The target was a Campylobacter histidine kinase, or possibly one domain of it: MDKKEIAKIIKKDITTLYNWEKRNPELYKAVYEYFNGIQLTEDEKKIIELFNKLNNKEKEYYVSEITARILKKEIDK

The starting binder was an antibody Fv: VH: EVQLVQSGAEVKKPGESLKISCKGSGYTSDHHYVGWVRQMPGKGLEWMGDIHPEDSEIYYSEKFKVQVTISADKSISTAYLQWSSLKASDTAMYYCARVSEENLTALSYWGQGTLVTVSS VL: DIVMTQTPLSLSVTPGQPASISCRSSQSLLDLDGKLLLHWYLQKPGQSPQLLIYEASKRAEGVPDRFSGSGSGTDFTLKISRVEAEDVGVYYCMQDRYTPTTFGQGTKVEIK

Here is the predicted structure of the unmutated complex.
Amino acid sequence: MDKKEIAKIIKKDITTLYNWEKRNPELYKAVYEYFNGIQLTEDEKKIIELFNKLNNKEKEYYVSEITARILKKEIDK
Amino acid sequence: EVQLVQSGAEVKKPGESLKISCKGSGYTSDHHYVGWVRQMPGKGLEWMGDIHPEDSEIYYSEKFKVQVTISADKSISTAYLQWSSLKASDTAMYYCARVSEENLTALSYWGQGTLVTVSS
Amino acid sequence: DIVMTQTPLSLSVTPGQPASISCRSSQSLLDLDGKLLLHWYLQKPGQSPQLLIYEASKRAEGVPDRFSGSGSGTDFTLKISRVEAEDVGVYYCMQDRYTPTTFGQGTKVEIK
């Protein structure tokens, strides 16, 4: 859903939405996400897709392993 | 047929006030922003600020925020740029411009310019 | 403020030859709808600026097809495939992705 469609729904001039995005970006981001959902990178989408194929035990395992790898990286700095 | 017609050239002295105008016509909608752009002699273009007449929202470049006042009268489709006390450094060409319905961030329509000369 | 850097600042071209003007922004000009909010203007001698290209690559109404624009993120190019005498003037890029709106310094195009 783009600015044109959002503007029609909230009954605002579309130039108002352009100015929100450039001058009050957190306001416009909140409006955009209300209509479109939170914007994720392709890597983030892929991770969520893969994670959702796991059962609950597998999810717990990989969260623990990722956490451990991140902590190891901080130690090895 | 969208037209922006600006008020005529001005010759002023430092310390004088001035209000210049930009009258629009030929719009299918009057809700679009009108911007002001300064061009000092021999220099490039500088955005000064804009106004959305329907909402009376005004935005200024920080450089111009205390230097000028932007206003509009929606009933006559006119935007204004005003100085309370002109300086010689205000000598410049001043353009008004607005977006079109097809490209809502590009300044598609420009007035002819108002030359303001401030000298003692 | 978003800095818009144009290169070259001056360009002298033989009639009928191509010309290319670069514009670089200090931040990406992409909006959430995937539009590039970068526009090109020509100010002919003694005239108001006129819109040539909007959203990086779209020609404004009445602009000849020898003018083309391209770019991504922070790097933008205006090309004139065959420069004509009427193309003389100063070319500006402008961003309207962030407040304040900012212009490049301008590129003066002359005929040699």

Numbering runs sequentially along each chain, and binder residues are labelled heavy or light. Nothing here was made or assayed; all structures and binding outcomes are computed predictions.

The site was mostly helical. The heavy chain covered target Ile14, Thr15, Tyr18 and Asn19 and reached Arg23. The light chain met target Lys3, Glu21, Lys22 and Arg23, along with an aromatic patch at Tyr28 and Tyr32. Each variant was built on and compared with the best design so far, called the reference.

## Variant 1: heavy H31W

Heavy His31 in CDR-H1 only grazed target Asp13 and Thr15. Replacing it with tryptophan left predicted binding about the same, and the substitution was dropped. The indole found no lasting contact, although neighbouring heavy His32 gained a hydrogen bond to target Asp13.

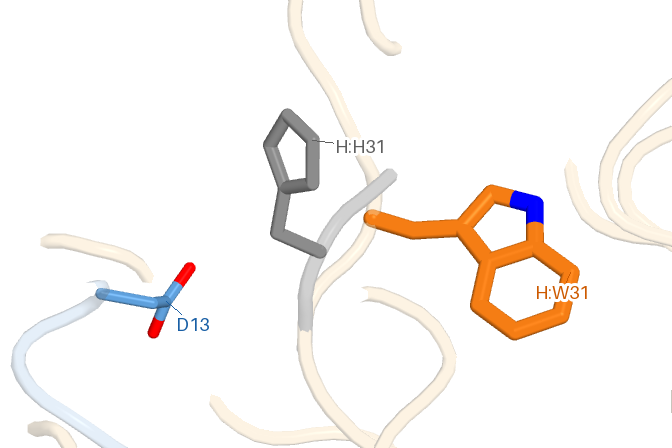
Heavy H31W near target Asp13, with the old side chain gray, the new one orange and target residues blue. Only one of the repeated predictions is pictured each time, with dashes for its possible hydrogen bonds; the text goes by what most predictions agree on, which may be fewer bonds.

## Variant 2: heavy D55F and Y59R

Both substitutions lay in CDR-H2, where heavy Asp55 brushed target Thr16 and heavy Tyr59 rested against target Arg23. The variant was predicted to bind worse and was discarded. It could not be placed reliably on the target. An arginine beside target Arg23 may have been repelled, but the phenylalanine could also have contributed.

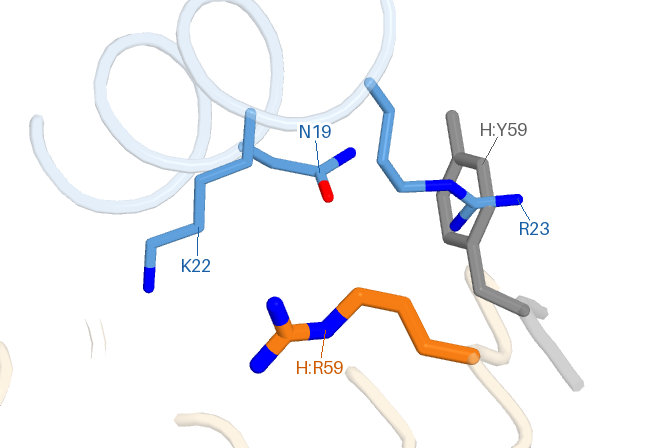
Heavy Y59R with target Asn19, Lys22 and Arg23.

## Variant 3: heavy D55N and light T99D

Heavy Asp55, at the fringe near target Thr16, lost its charge. Light Thr99 in CDR-L3, which touched and hydrogen-bonded to target Arg23, acquired one. The pair gave a predicted gain and became the reference.

Light Asp99 formed a salt bridge with target Arg23 and lay against Lys22, while heavy Asn55 held no steady contact. Hydrogen bonds also appeared from heavy Tyr59 to target Asn19 and from light Thr101 to target Lys22. A carboxylate beside adjacent basic residues seemed the likelier cause, though neither substitution was tried alone.

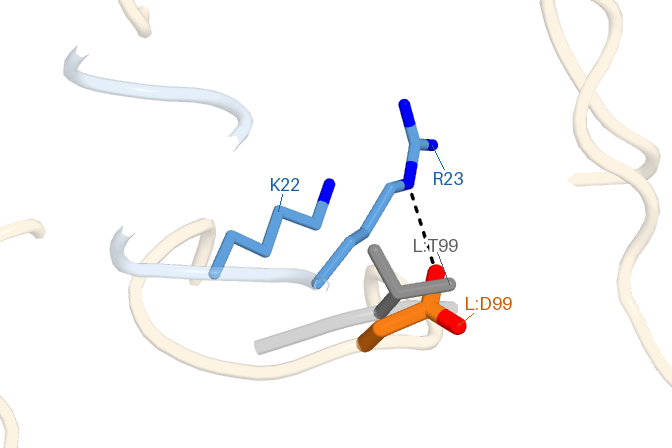
Light T99D with target Lys22 and Arg23.

## Variant 4: heavy Y59K

Lysine replaced heavy Tyr59, which now lay across target Asn19 and Arg23 and hydrogen-bonded to the former. The result was a predicted loss, so tyrosine stayed. Lysine still reached target Arg23 but gave up Asn19, while heavy His31 picked up contact with target Asp13. Losing the ring and its hydrogen bond, and bringing positive charge near an arginine, probably both hurt, consistent with variant 2.

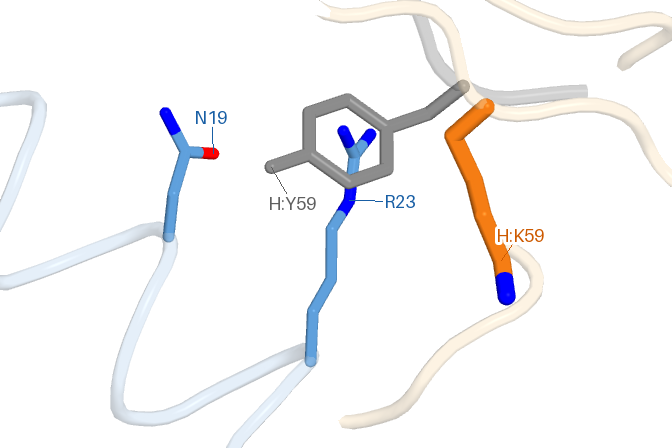
Heavy Y59K with target Asn19 and Arg23.

## Variant 5: light D33L and R97D

Light Asp33 in CDR-L1 touched target Asp2 and held Lys3 by both a salt bridge and a hydrogen bond to its backbone. Light Arg97 in CDR-L3 paired with target Glu21. With leucine and aspartate in their places, the Fv was predicted to bind far worse, and the reference stood. No dependable complex emerged. Leucine cannot make those polar bonds, and aspartate would face another acid, so either might explain the loss.

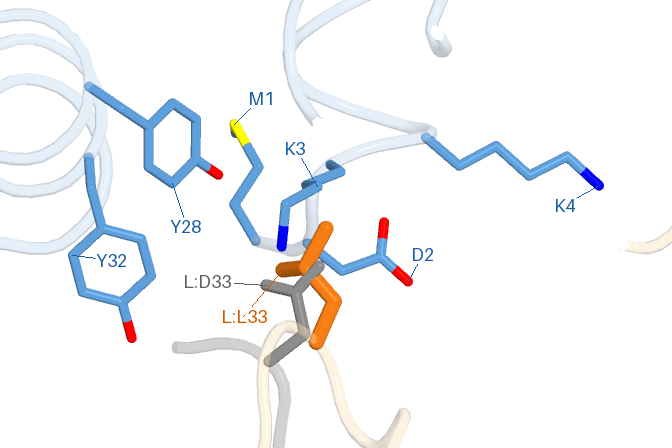
Light D33L, overlaid on the earlier design's pose, near target Asp2, Lys3 and Lys4.

## Variant 6: heavy Y33N and Y59K, light D33R

Heavy Tyr33 in CDR-H1 and heavy Tyr59 both hydrogen-bonded to target Asn19, while light Asp33 held target Lys3. Substituting all three brought a large predicted loss, and none was kept. The binding geometry was uncertain. Heavy Y59K had already been unfavorable alone, and reversing the charge opposite target Lys3 plausibly added to the damage.

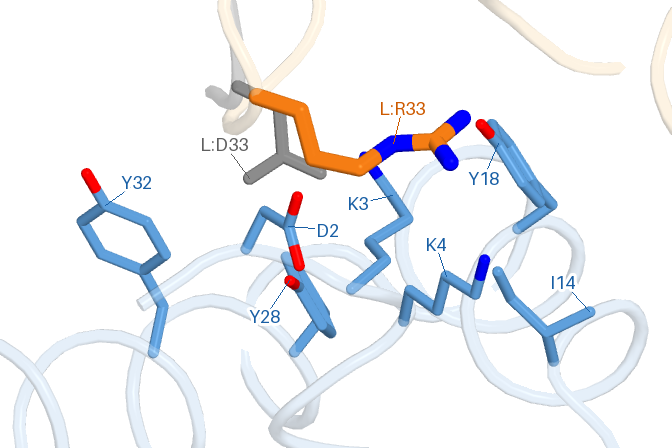
Light D33R, overlaid on the earlier design's pose, near target Asp2, Lys3 and Tyr18.

## Variant 7: heavy H52F and E57K, light D99V

In CDR-H2, heavy His52 and Glu57 skimmed target Thr15 and Asn19, respectively. Light Asp99 carried the salt bridge to target Arg23. Predicted binding fell sharply, and the variant was set aside. With no trustworthy pose, the cause remained open, but valine would remove the charge pairing introduced in variant 3.

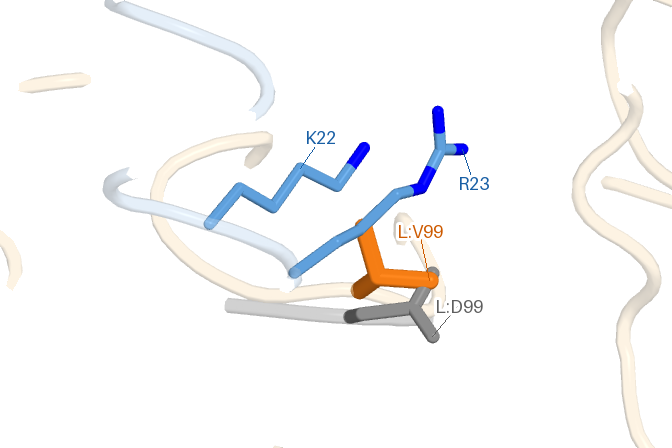
Light D99V, overlaid on the earlier design's pose, with target Lys22 and Arg23.

## Variant 8: heavy Y33I, light D31S and Y98E

Heavy Tyr33 contacted target Asn19, and light Tyr98 in CDR-L3 just reached target Lys22. Light Asp31 in CDR-L1 formed a salt bridge with target Lys3 while sitting close to the like charge of Glu21. This combination was predicted to bind far worse and was dropped. Its contacts could not be resolved. Any relief of repulsion by serine may have been outweighed by the lost salt bridge or by the accompanying substitutions.

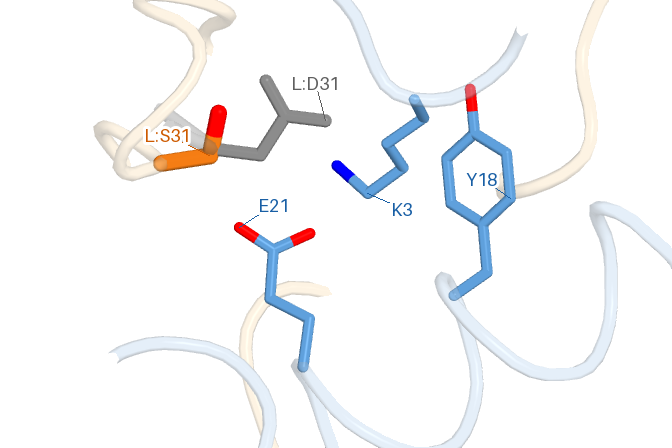
Light D31S with target Lys3, Tyr18 and Glu21.

## Variant 9: light D33Y

Light Asp33, the partner of target Asp2 and Lys3, was changed to tyrosine alone. A large predicted loss followed, leaving the reference unchanged. Although no convincing pose was found, this isolated the position. A small carboxylate that engages both the charge and the backbone of target Lys3 appeared hard to replace, which also fitted the leucine and arginine variants.

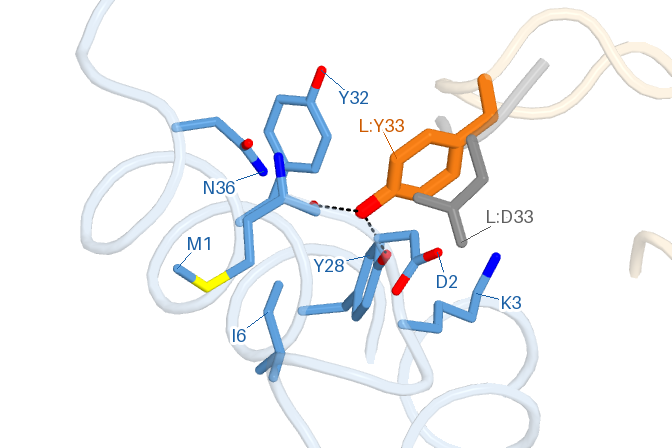
Light D33Y near target Asp2, Lys3, Tyr28 and Tyr32.

## Variant 10: light L32Y

Light Leu32 in CDR-L1 nestled against target Glu21, Tyr28 and Tyr32, with its backbone hydrogen-bonded to target Glu21 and Tyr32. The tyrosine variant was predicted to bind better and became the reference. Light Tyr32 kept the same packing partners and the backbone bond to target Glu21, but lost the bond to target Tyr32. Its broader ring may have covered this aromatic patch more fully.

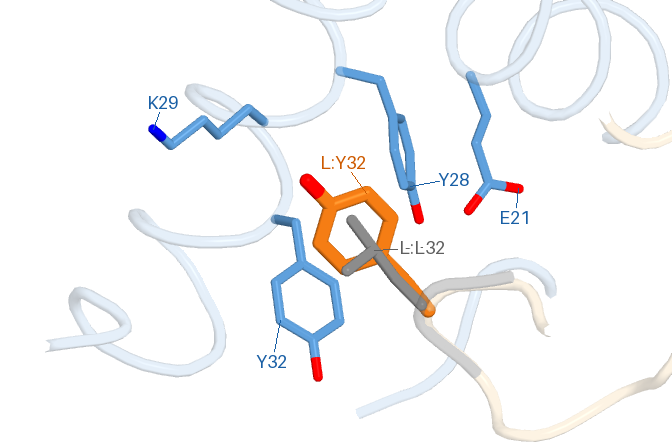
Light L32Y with target Glu21, Tyr28, Lys29 and Tyr32.

## Variant 11: heavy Y33H and light D31R

Histidine replaced heavy Tyr33 at target Asn19, and arginine replaced light Asp31 at target Lys3. The predicted loss was large, and neither was retained. There was no reliable structure to inspect. Arginine could in principle pair with target Glu21, but turning attraction to Lys3 into repulsion may have mattered more. The histidine's share was unknown.

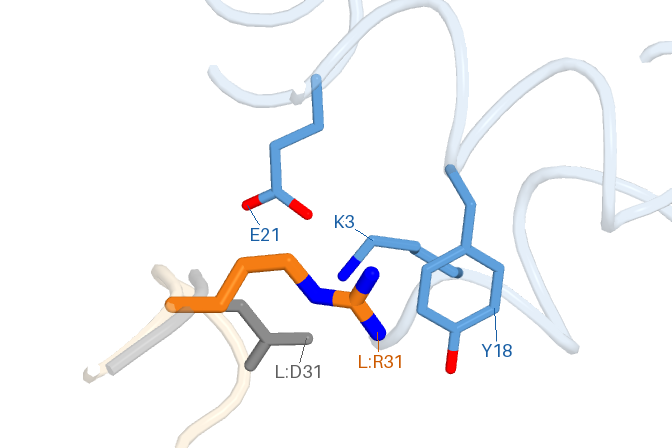
Light D31R, overlaid on the earlier design's pose, with target Lys3, Tyr18 and Glu21.

## Variant 12: light Y98H

Light Tyr98 had only glancing contact with target Lys22. Histidine made no appreciable difference to predicted binding, so the reference remained. The new ring was equally peripheral, which probably explained the tolerance. Elsewhere, light Tyr32 reached target Lys29, and heavy Glu54 approached the like-charged target Asp13.

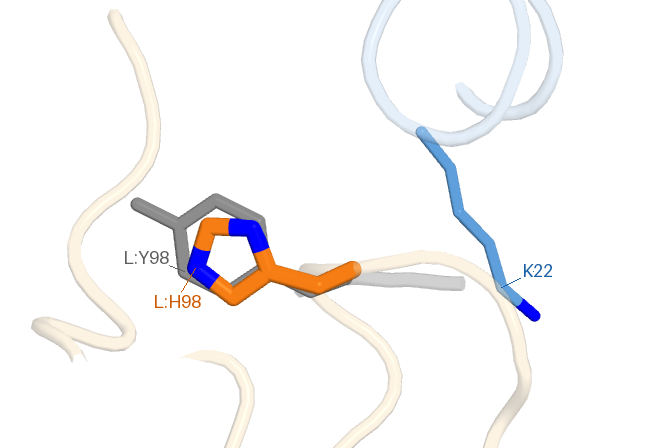
Light Y98H with target Lys22.

## Variant 13: heavy S108A

Heavy Ser108 in CDR-H3 had no persistent contact with the target. Removing its hydroxyl was predicted to be neutral, and the change was not adopted. Alanine likewise stayed clear of the interface.

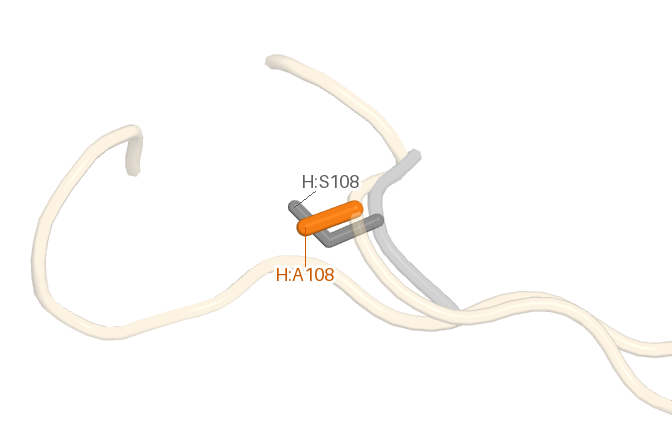
Heavy S108A, with no target residue near enough to draw.

## Variant 14: heavy H32L and Y33P, light Y98H

In CDR-H1, heavy His32 grazed target Thr15, and heavy Tyr33 touched and hydrogen-bonded to target Asn19. Light Tyr98 brushed target Lys22. Together the substitutions produced a predicted gain, and all entered the reference.

Heavy Pro33 settled against target Thr15, while heavy Leu32 and light His98 remained marginal. Heavy His52 now met target Asn19, and heavy Glu54 touched target Asp13 despite their like charges. Proline may have stiffened the loop or made room for CDR-H2. Light Y98H had been neutral alone, which pointed toward the heavy pair without separating its members. The earlier losses involving heavy Tyr33 had all also removed an aspartate facing target Lys3, so they had never shown that this tyrosine was required.

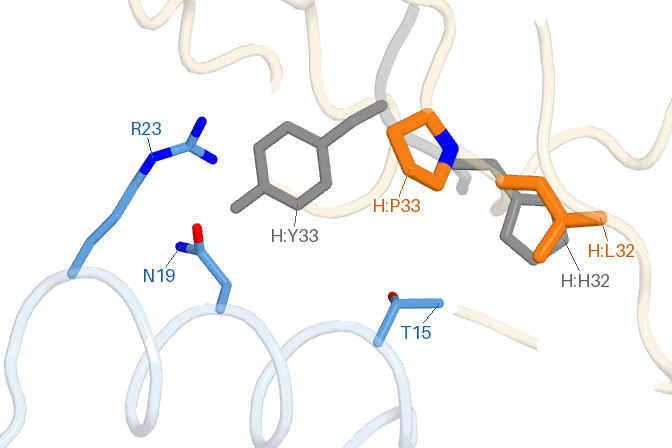
Heavy Y33P and H32L with target Thr15, Asn19 and Arg23.

## Variant 15: light L36N

Light Leu36 in CDR-L1 did not steadily touch the target. With asparagine there, predicted binding was essentially unchanged, and leucine was kept. The amide found no target partner either.

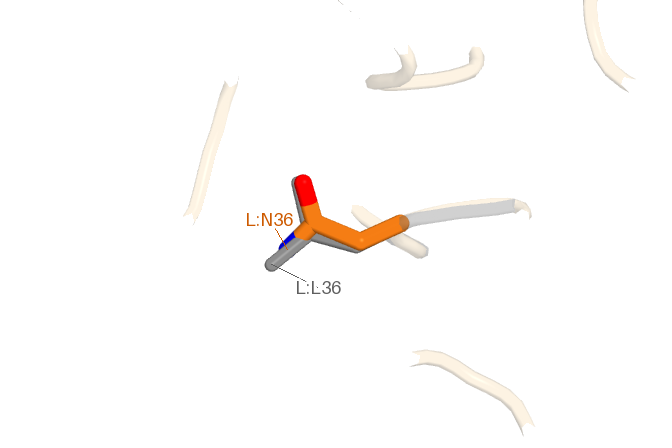
Light L36N, with no target residue close enough to show.

## The final design and what the target favors

Variant 14 was the best design overall: VH: EVQLVQSGAEVKKPGESLKISCKGSGYTSDHLPVGWVRQMPGKGLEWMGDIHPENSEIYYSEKFKVQVTISADKSISTAYLQWSSLKASDTAMYYCARVSEENLTALSYWGQGTLVTVSS VL: DIVMTQTPLSLSVTPGQPASISCRSSQSLLDYDGKLLLHWYLQKPGQSPQLLIYEASKRAEGVPDRFSGSGSGTDFTLKISRVEAEDVGVYYCMQDRHDPTTFGQGTKVEIK

It carried heavy H32L, Y33P and D55N with light L32Y, Y98H and T99D. It was predicted to bind far better than the start, with moderate confidence in the modelled interface.

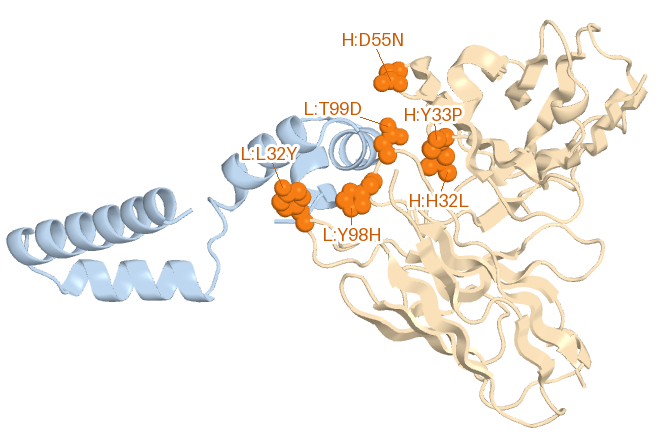
The final complex, with the target pale blue, the binder pale orange and side chains that differ from the start as orange spheres.

The predictions favored acidic side chains opposite the target's basic residues: light Asp31 and Asp33 at Lys3, light Asp96 at Lys22, and light Asp99 and heavy Asp50 at Arg23. Evidence was most direct for light Asp33, whereas light Asp96 and heavy Asp50 were never varied.

They also favored tyrosine at light 32, against target Tyr28 and Tyr32, and at heavy 59, across target Asn19 and Arg23. Compact heavy Pro33 suited target Thr15 in the combination tried. Heavy Leu104 and Thr105 covered target Tyr18, and light Arg97 met target Glu21.

The changes to avoid were those that stripped acids from around target Lys3 and Arg23 or put positive charge beside them. Single substitutions at positions with little or no target contact offered no clear predicted benefit.